User: A lone tryptophan sits in a helix at the binding site of this target, an HMG box domain-containing protein from Chromadorea. The binder is a nanobody.

Target: MSKESKSKIVSKTITKRTTNKKKKDPNAPKKALSAYFLWLNDNRSSIKQPGMGVAEVAKAAGTIWRGMGAEDKAKWEKMAEDDKKRYATELENYKKSKGEEEDNGDDN

Starting binder: QVQLQESGGGLVQPGGSLRLSCAASGTTVSSSIMGWYRQAPGKERELVASILFKGNTIYAESVEGRFTISRDNVKNTLYLQMNSLKPEDTAMYYCRDIIGASWGQGTQVTVSS

How do they meet?

Advisor: Every structure and binding outcome here is computed, not measured. Numbering runs sequentially along each chain, with no antibody scheme.

The binder's CDR1 places Ile33 against target Ile47. In CDR2, Leu52 and Asn56 meet target Ser46, and Phe53 rests on target Gln49. CDR3 sets Ile98 against target Thr63 and Ile64. From the framework, Leu47 reaches target Gly67 and Met68, and Glu61 reaches target Asp72.

User: What does G100T do to affinity for the target?

Advisor: It is predicted to raise it, so this design becomes the incumbent, the one that further swaps build on. Neither glycine nor threonine at this CDR3 position stays in touch with the target, so contacts don't explain the gain.

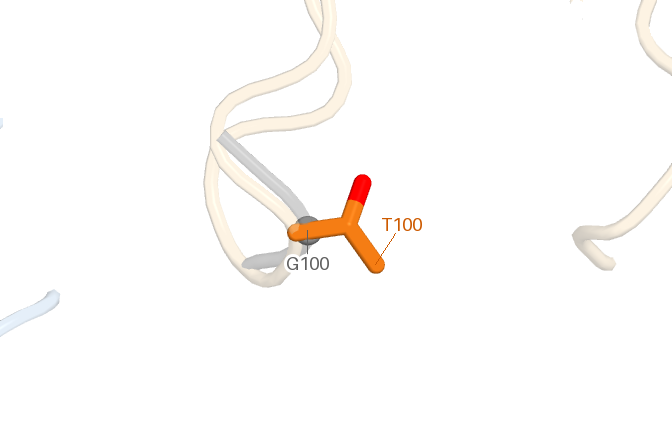
G100T, with no target residue near enough to draw; close-ups show old side chains in gray, new ones in orange and target residues in blue. Throughout, dashed lines are the polar contacts of just the one model drawn; only those that persist from model to model count as bonds in the text.

User: After I33W/L52Q, how well does this binder bind?

Advisor: Far less well, by prediction, and the incumbent stays. Binder Ile33 and Leu52 lie against target Ile47 and Ser46 respectively, but the variant cannot be placed reliably. Tryptophan may be too bulky, though the polar glutamine could also matter.

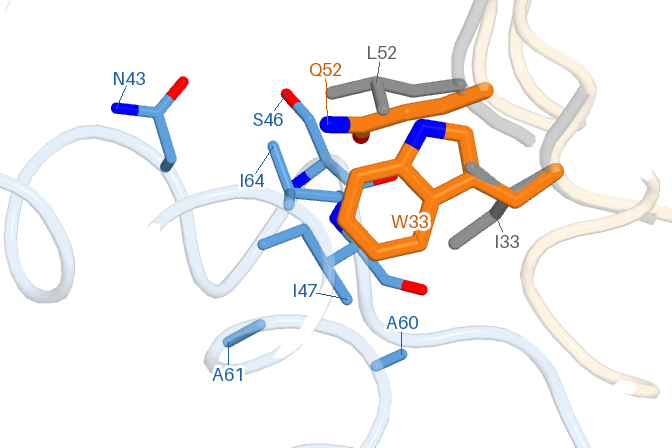
I33W/L52Q laid onto the earlier pose, near target Ser46, Ile47 and Ile64.

User: Does F53L/A101G cost us anything in binding?

Advisor: Yes, predicted binding falls, so both are dropped. Leu53 gains a backbone hydrogen bond with target Ser46 but loses the ring's contact with target Pro50, while binder Asn56 stops leaning on Ser46. Position 101 has no lasting contact either way. A ring may cover this target loop better.

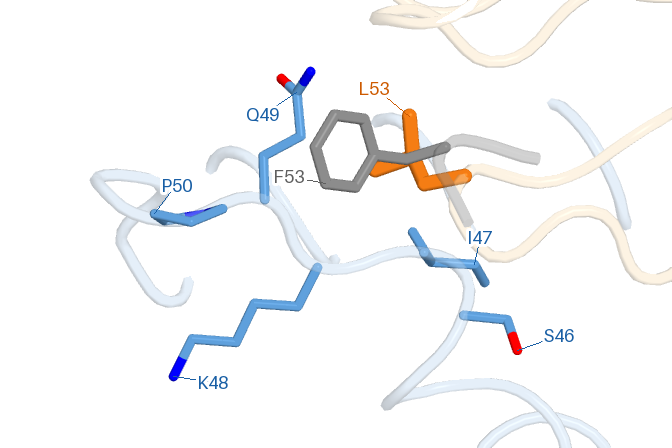
F53L beside target Ser46, Gln49 and Pro50.

User: Relative to the incumbent, would F53Y/A101E be expected to raise or lower binding?

Advisor: Raise it, most likely, and both carry forward. Tyr53 keeps a ring on target Gln49 and Pro50 and adds a backbone hydrogen bond with Ser46. Glu101 brushes target Lys59 and Thr63, and binder Leu52 now reaches target Ile47. Either swap could be responsible.

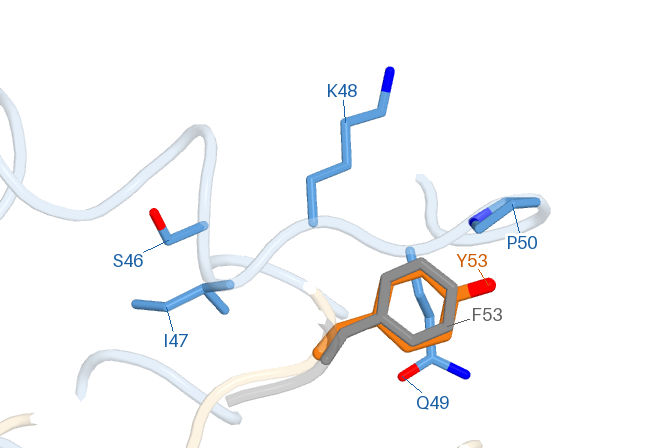
F53Y beside target Ser46, Gln49 and Pro50.

User: Is S31N harmful or helpful?

Advisor: Neither, apparently: predicted binding is about the same, and Ser31 stays. Both residues hydrogen-bond to target Gln49 through the CDR1 backbone, which may be why the side chain matters little.

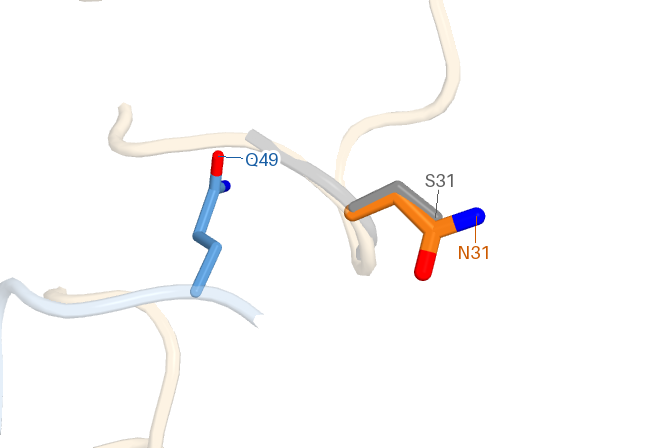
S31N beside target Gln49.

User: What does S32N/M34W do to the strength of the complex?

Advisor: It is predicted to strengthen it, giving a new incumbent. Where Ser32 only grazes target Gln49, Asn32 hydrogen-bonds to it through both backbone and side chain, and amides make natural partners. Binder Lys54 gains a backbone bond with target Ser46, while binder Ser31 loses its bond to Gln49. Position 34 has no stable target contact before or after, though tryptophan could contribute indirectly.

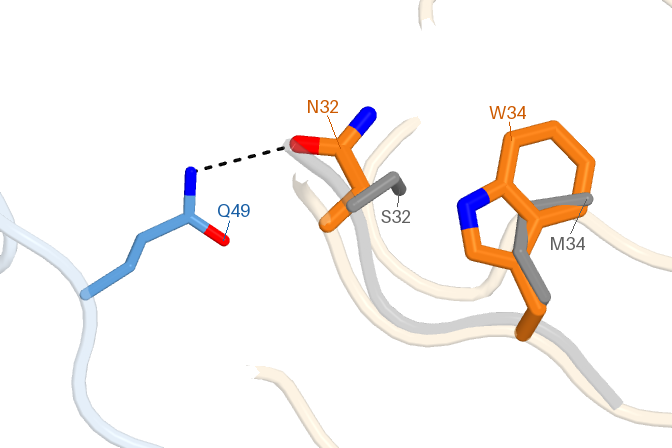
S32N/M34W with target Gln49.

User: What does N32H/Y53F do to affinity?

Advisor: It reduces predicted affinity, so neither is kept. His32 gives up asparagine's hydrogen bonds to target Gln49, and binder Lys54 loses its backbone bond with target Ser46, although new contacts appear elsewhere. Phe53 preserves tyrosine's contacts, which points tentatively to the histidine.

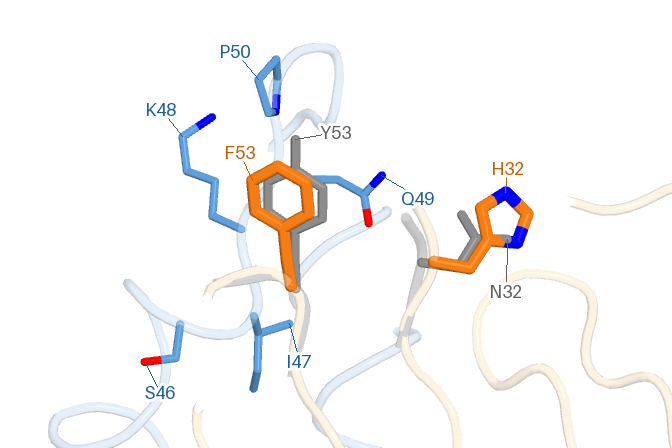
N32H/Y53F beside target Ser46, Gln49 and Pro50.

User: How well does the binder bind after Y53R/N56R?

Advisor: Less well, the predictions say, and the incumbent stands. Arg56 adds a salt bridge with target Asp42 and a hydrogen bond to Asn43. Arg53 bonds to the backbone of target Lys48 but leaves Pro50. Meanwhile binder Asn32 lets go of target Gln49, and binder Leu52 of target Ile47. The new polar contacts seem not to repay those losses.

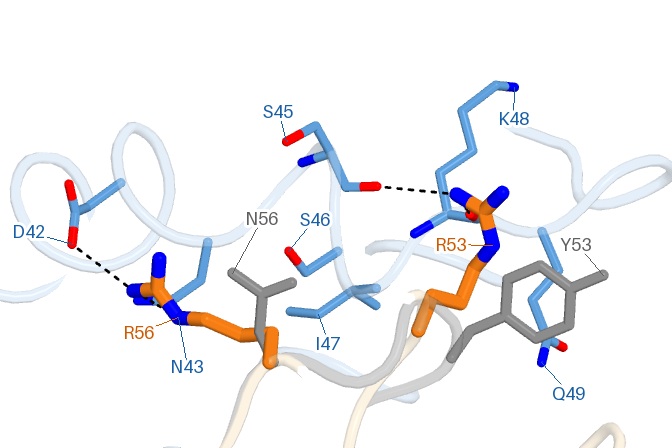
Y53R/N56R among target Asp42, Asn43, Ser46, Lys48 and Gln49.

User: Is there a binding cost to S31T?

Advisor: No, predicted binding holds, though without a gain the swap is not adopted. Serine only skims target Gln49 and threonine makes no lasting contact, so little appears to be at stake.

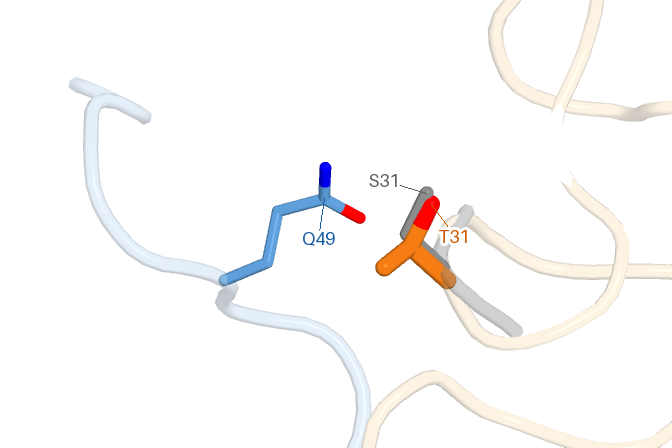
S31T near target Gln49.

User: Would I33Y be expected to raise or lower binding?

Advisor: Lower it sharply, by prediction, so Ile33 stays. Isoleucine rests on target Ile47, whereas tyrosine also reaches target Gln49, Met52 and Ala60 and hydrogen-bonds to the target backbone. Binder Glu101 gains contacts too. However, binder Asn32 loses its bonds to Gln49, and binder Lys54 its bond to target Ser45. The large ring plausibly pushes its neighbours out of position.

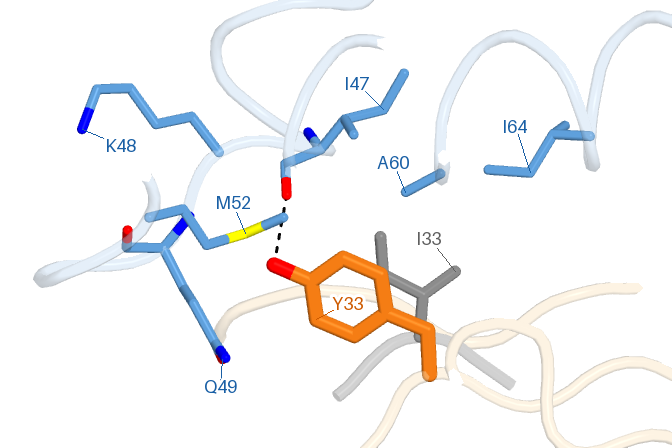
I33Y among target Ile47, Gln49, Met52 and Ala60.

User: Does S31K/I33V help or harm?

Advisor: It helps predicted binding, and both swaps join the incumbent. Val33 keeps target Ile47 and adds Ile64, while binder Ile98 shifts from that Ile64 to target Ala60. Binder Tyr53 also picks up target Lys48. Lys31, like serine, hardly meets target Gln49. A smaller hydrophobic residue may seat the binder better, but this round doesn't separate the swaps.

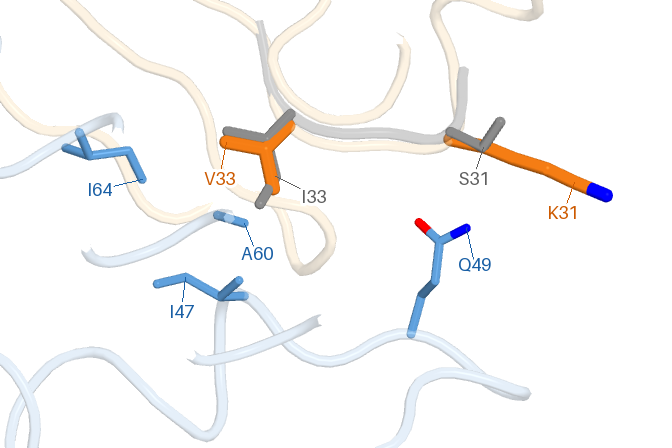
S31K/I33V with target Ile47, Gln49, Ala60 and Ile64.

User: How does V33Y affect the strength of the complex?

Advisor: It greatly weakens the modelled complex, so valine remains. Valine fits against target Ile47 and Ile64, while the tyrosine variant has no dependable placement. Space here again looks limited.

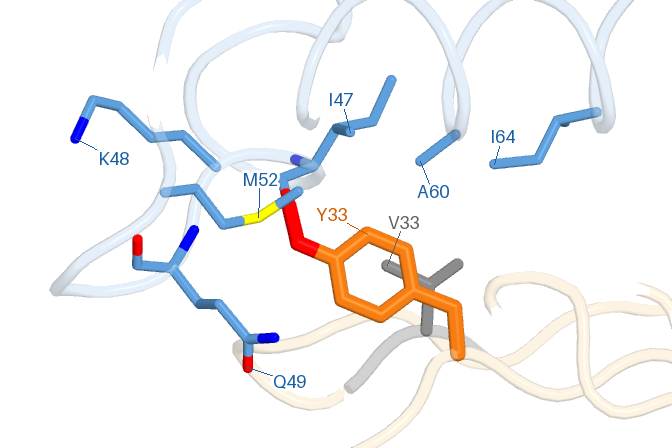
V33Y near target Ile47, Met52 and Ile64.

User: What happens to affinity with Y53V/I99V?

Advisor: Predicted affinity drops steeply, and both are discarded. Val53 keeps the backbone bond with target Ser46 but no longer covers Lys48, Gln49 and Pro50. Binder Asn32 and Lys54 also lose hydrogen bonds. Val99 gives up only faint contact with target Met52 and Ala60, so the missing ring is the likelier cause.

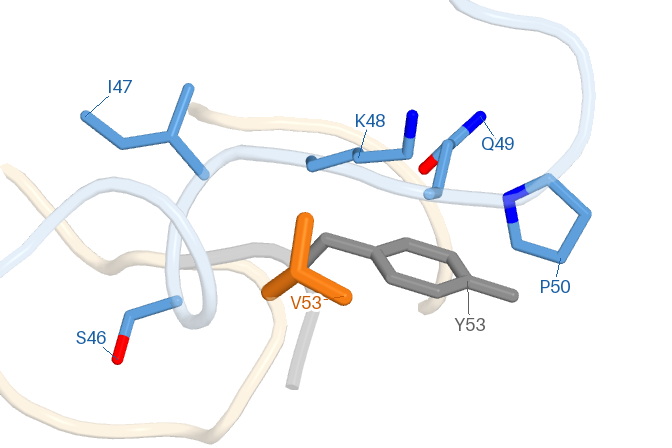
Y53V beside target Ser46, Lys48, Gln49 and Pro50.

User: After N32S/I99T, how well does it bind?

Advisor: Probably less well, going by the predictions, so the incumbent is unchanged. Ser32 lacks asparagine's hydrogen bonds to target Gln49, perhaps because it is too short. Thr99 stays peripheral, grazing target Met52 but no longer Ala60, and may share in the decline.

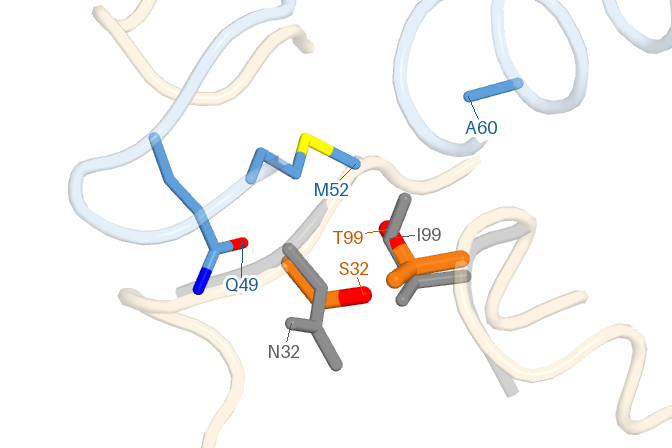
N32S/I99T with target Gln49, Met52 and Ala60.

User: Does S50V/Y53Q cost any binding?

Advisor: Yes, a large loss is predicted, and neither is retained. In CDR2, Val50 presses on target Ile64 more than serine does, but binder Val33 loses both that residue and target Ile47. Of tyrosine's partners, Gln53 keeps only target Gln49. Crowding by valine and removal of the ring could both contribute.

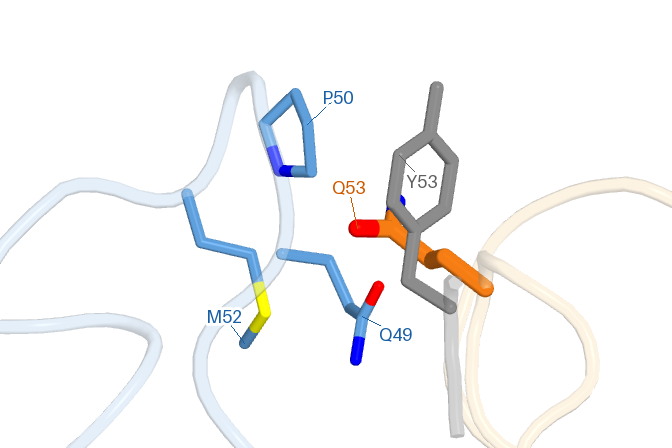
Y53Q, with the old binder laid onto the new pose, near target Gln49, Pro50 and Met52.

User: Against the incumbent, should N32Y raise or lower binding?

Advisor: It is expected to lower it greatly, so Asn32 stays. Tyrosine lies against target Gln49 without asparagine's hydrogen bonds. Binder Val33 also loses target Ile64, and binder Glu101 its salt bridge with target Lys59. Bulk seems a poor substitute for the amide pairing.

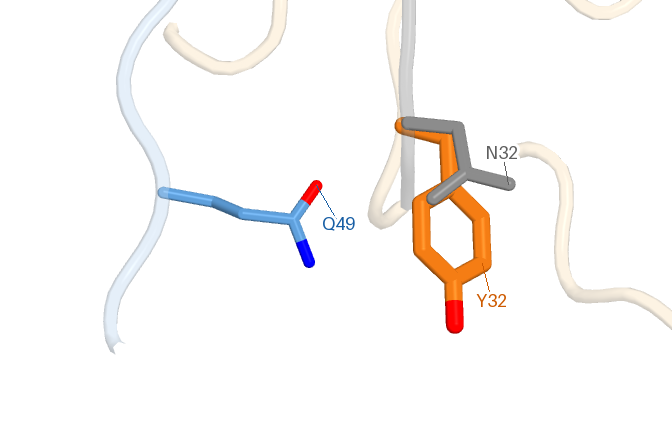
N32Y beside target Gln49.

User: Is Y53F/T100G harmful or helpful?

Advisor: Harmful to predicted binding, so both are set aside. Phe53 keeps tyrosine's contacts, and position 100 remains off the target. Binder Asn32 loses its side-chain bond to target Gln49, while CDR3 gains some packing. The contacts don't identify the cause, but T100G undoes a swap that helps by itself, so the missing hydroxyl need not be responsible.

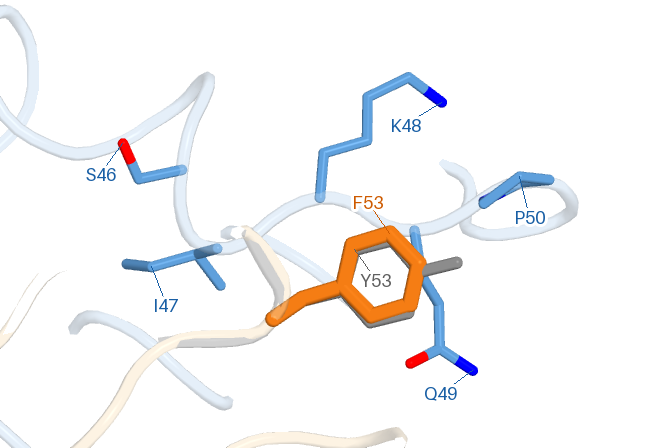
Y53F beside target Lys48, Gln49 and Pro50.

User: What does Y53L do to the strength of the complex?

Advisor: It weakens it severely in the prediction, and tyrosine stays. Tyr53 spans target Lys48, Gln49 and Pro50, whereas the leucine variant finds no trustworthy arrangement. With nothing else changed, this suggests that hydrophobicity alone cannot replace the flat ring.

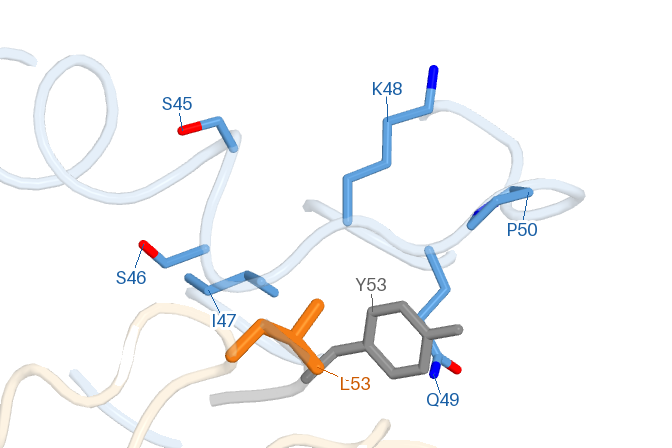
Y53L near target Ser46, Lys48, Gln49 and Pro50.

User: What does Y53E do to affinity?

Advisor: It reduces computed affinity heavily, and the incumbent holds. The variant's position is too uncertain to read contacts from. A flexible, charged glutamate presumably cannot supply the broad face that tyrosine lays on the target loop.

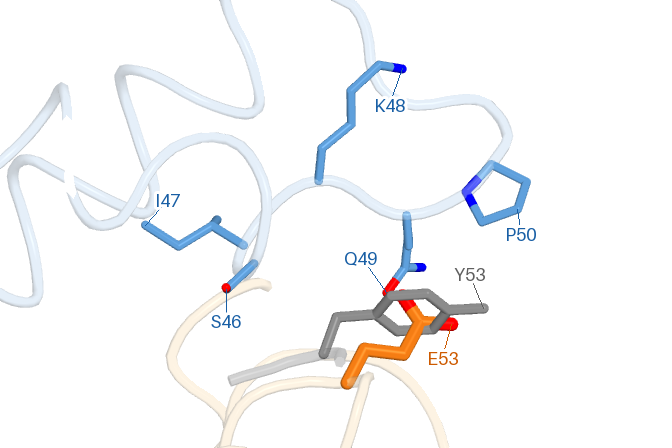
Y53E laid onto the earlier pose, near target Lys48, Gln49 and Pro50.

User: Which design comes out best overall?

Advisor: The one carrying S31K/S32N/I33V/M34W/F53Y/G100T/A101E. It is predicted to bind far better than the start, with a confidently modelled interface.

Final binder: QVQLQESGGGLVQPGGSLRLSCAASGTTVSKNVWGWYRQAPGKERELVASILYKGNTIYAESVEGRFTISRDNVKNTLYLQMNSLKPEDTAMYYCRDIITESWGQGTQVTVSS

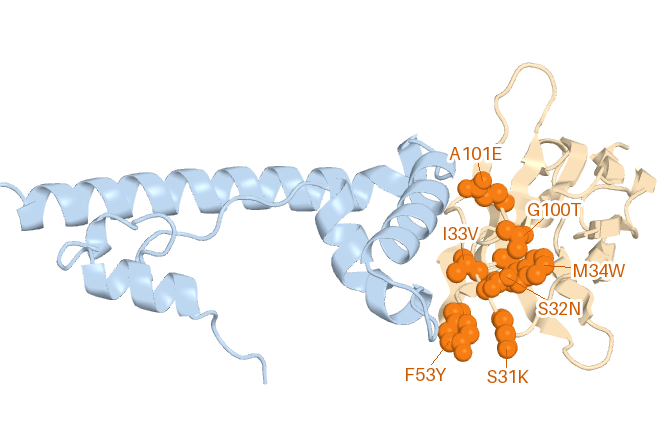
The final complex, with the target in pale blue, the binder in pale orange and side chains that differ from the start as orange spheres.

User: What does this target want from a binder?

Advisor: The predictions favor a close fit along target Ser45 to Pro50, where a helix runs into a loop. That means an aromatic ring at binder position 53, here tyrosine, over target Lys48, Gln49 and Pro50, and asparagine at binder position 32 to hydrogen-bond with Gln49. Binder Leu52, Lys54 and Asn56 gather around target Ser46. Binder position 33 does best with a compact hydrophobic side chain, such as valine, against target Ile47 and Ile64.

Further support appears to come from binder Ile98 on target Ala60 and Thr63, binder Glu101 paired with target Lys59, and framework Leu47 on target Gly67 and Met68, though none is tested alone. Binder position 31 is tolerant, and threonine is favored over glycine at 100 without a direct contact.

The predictions argue against large aromatics at binder positions 32 and 33, against non-aromatic residues at 53, and against extra contacts that come at the expense of Asn32's hydrogen bonds to target Gln49.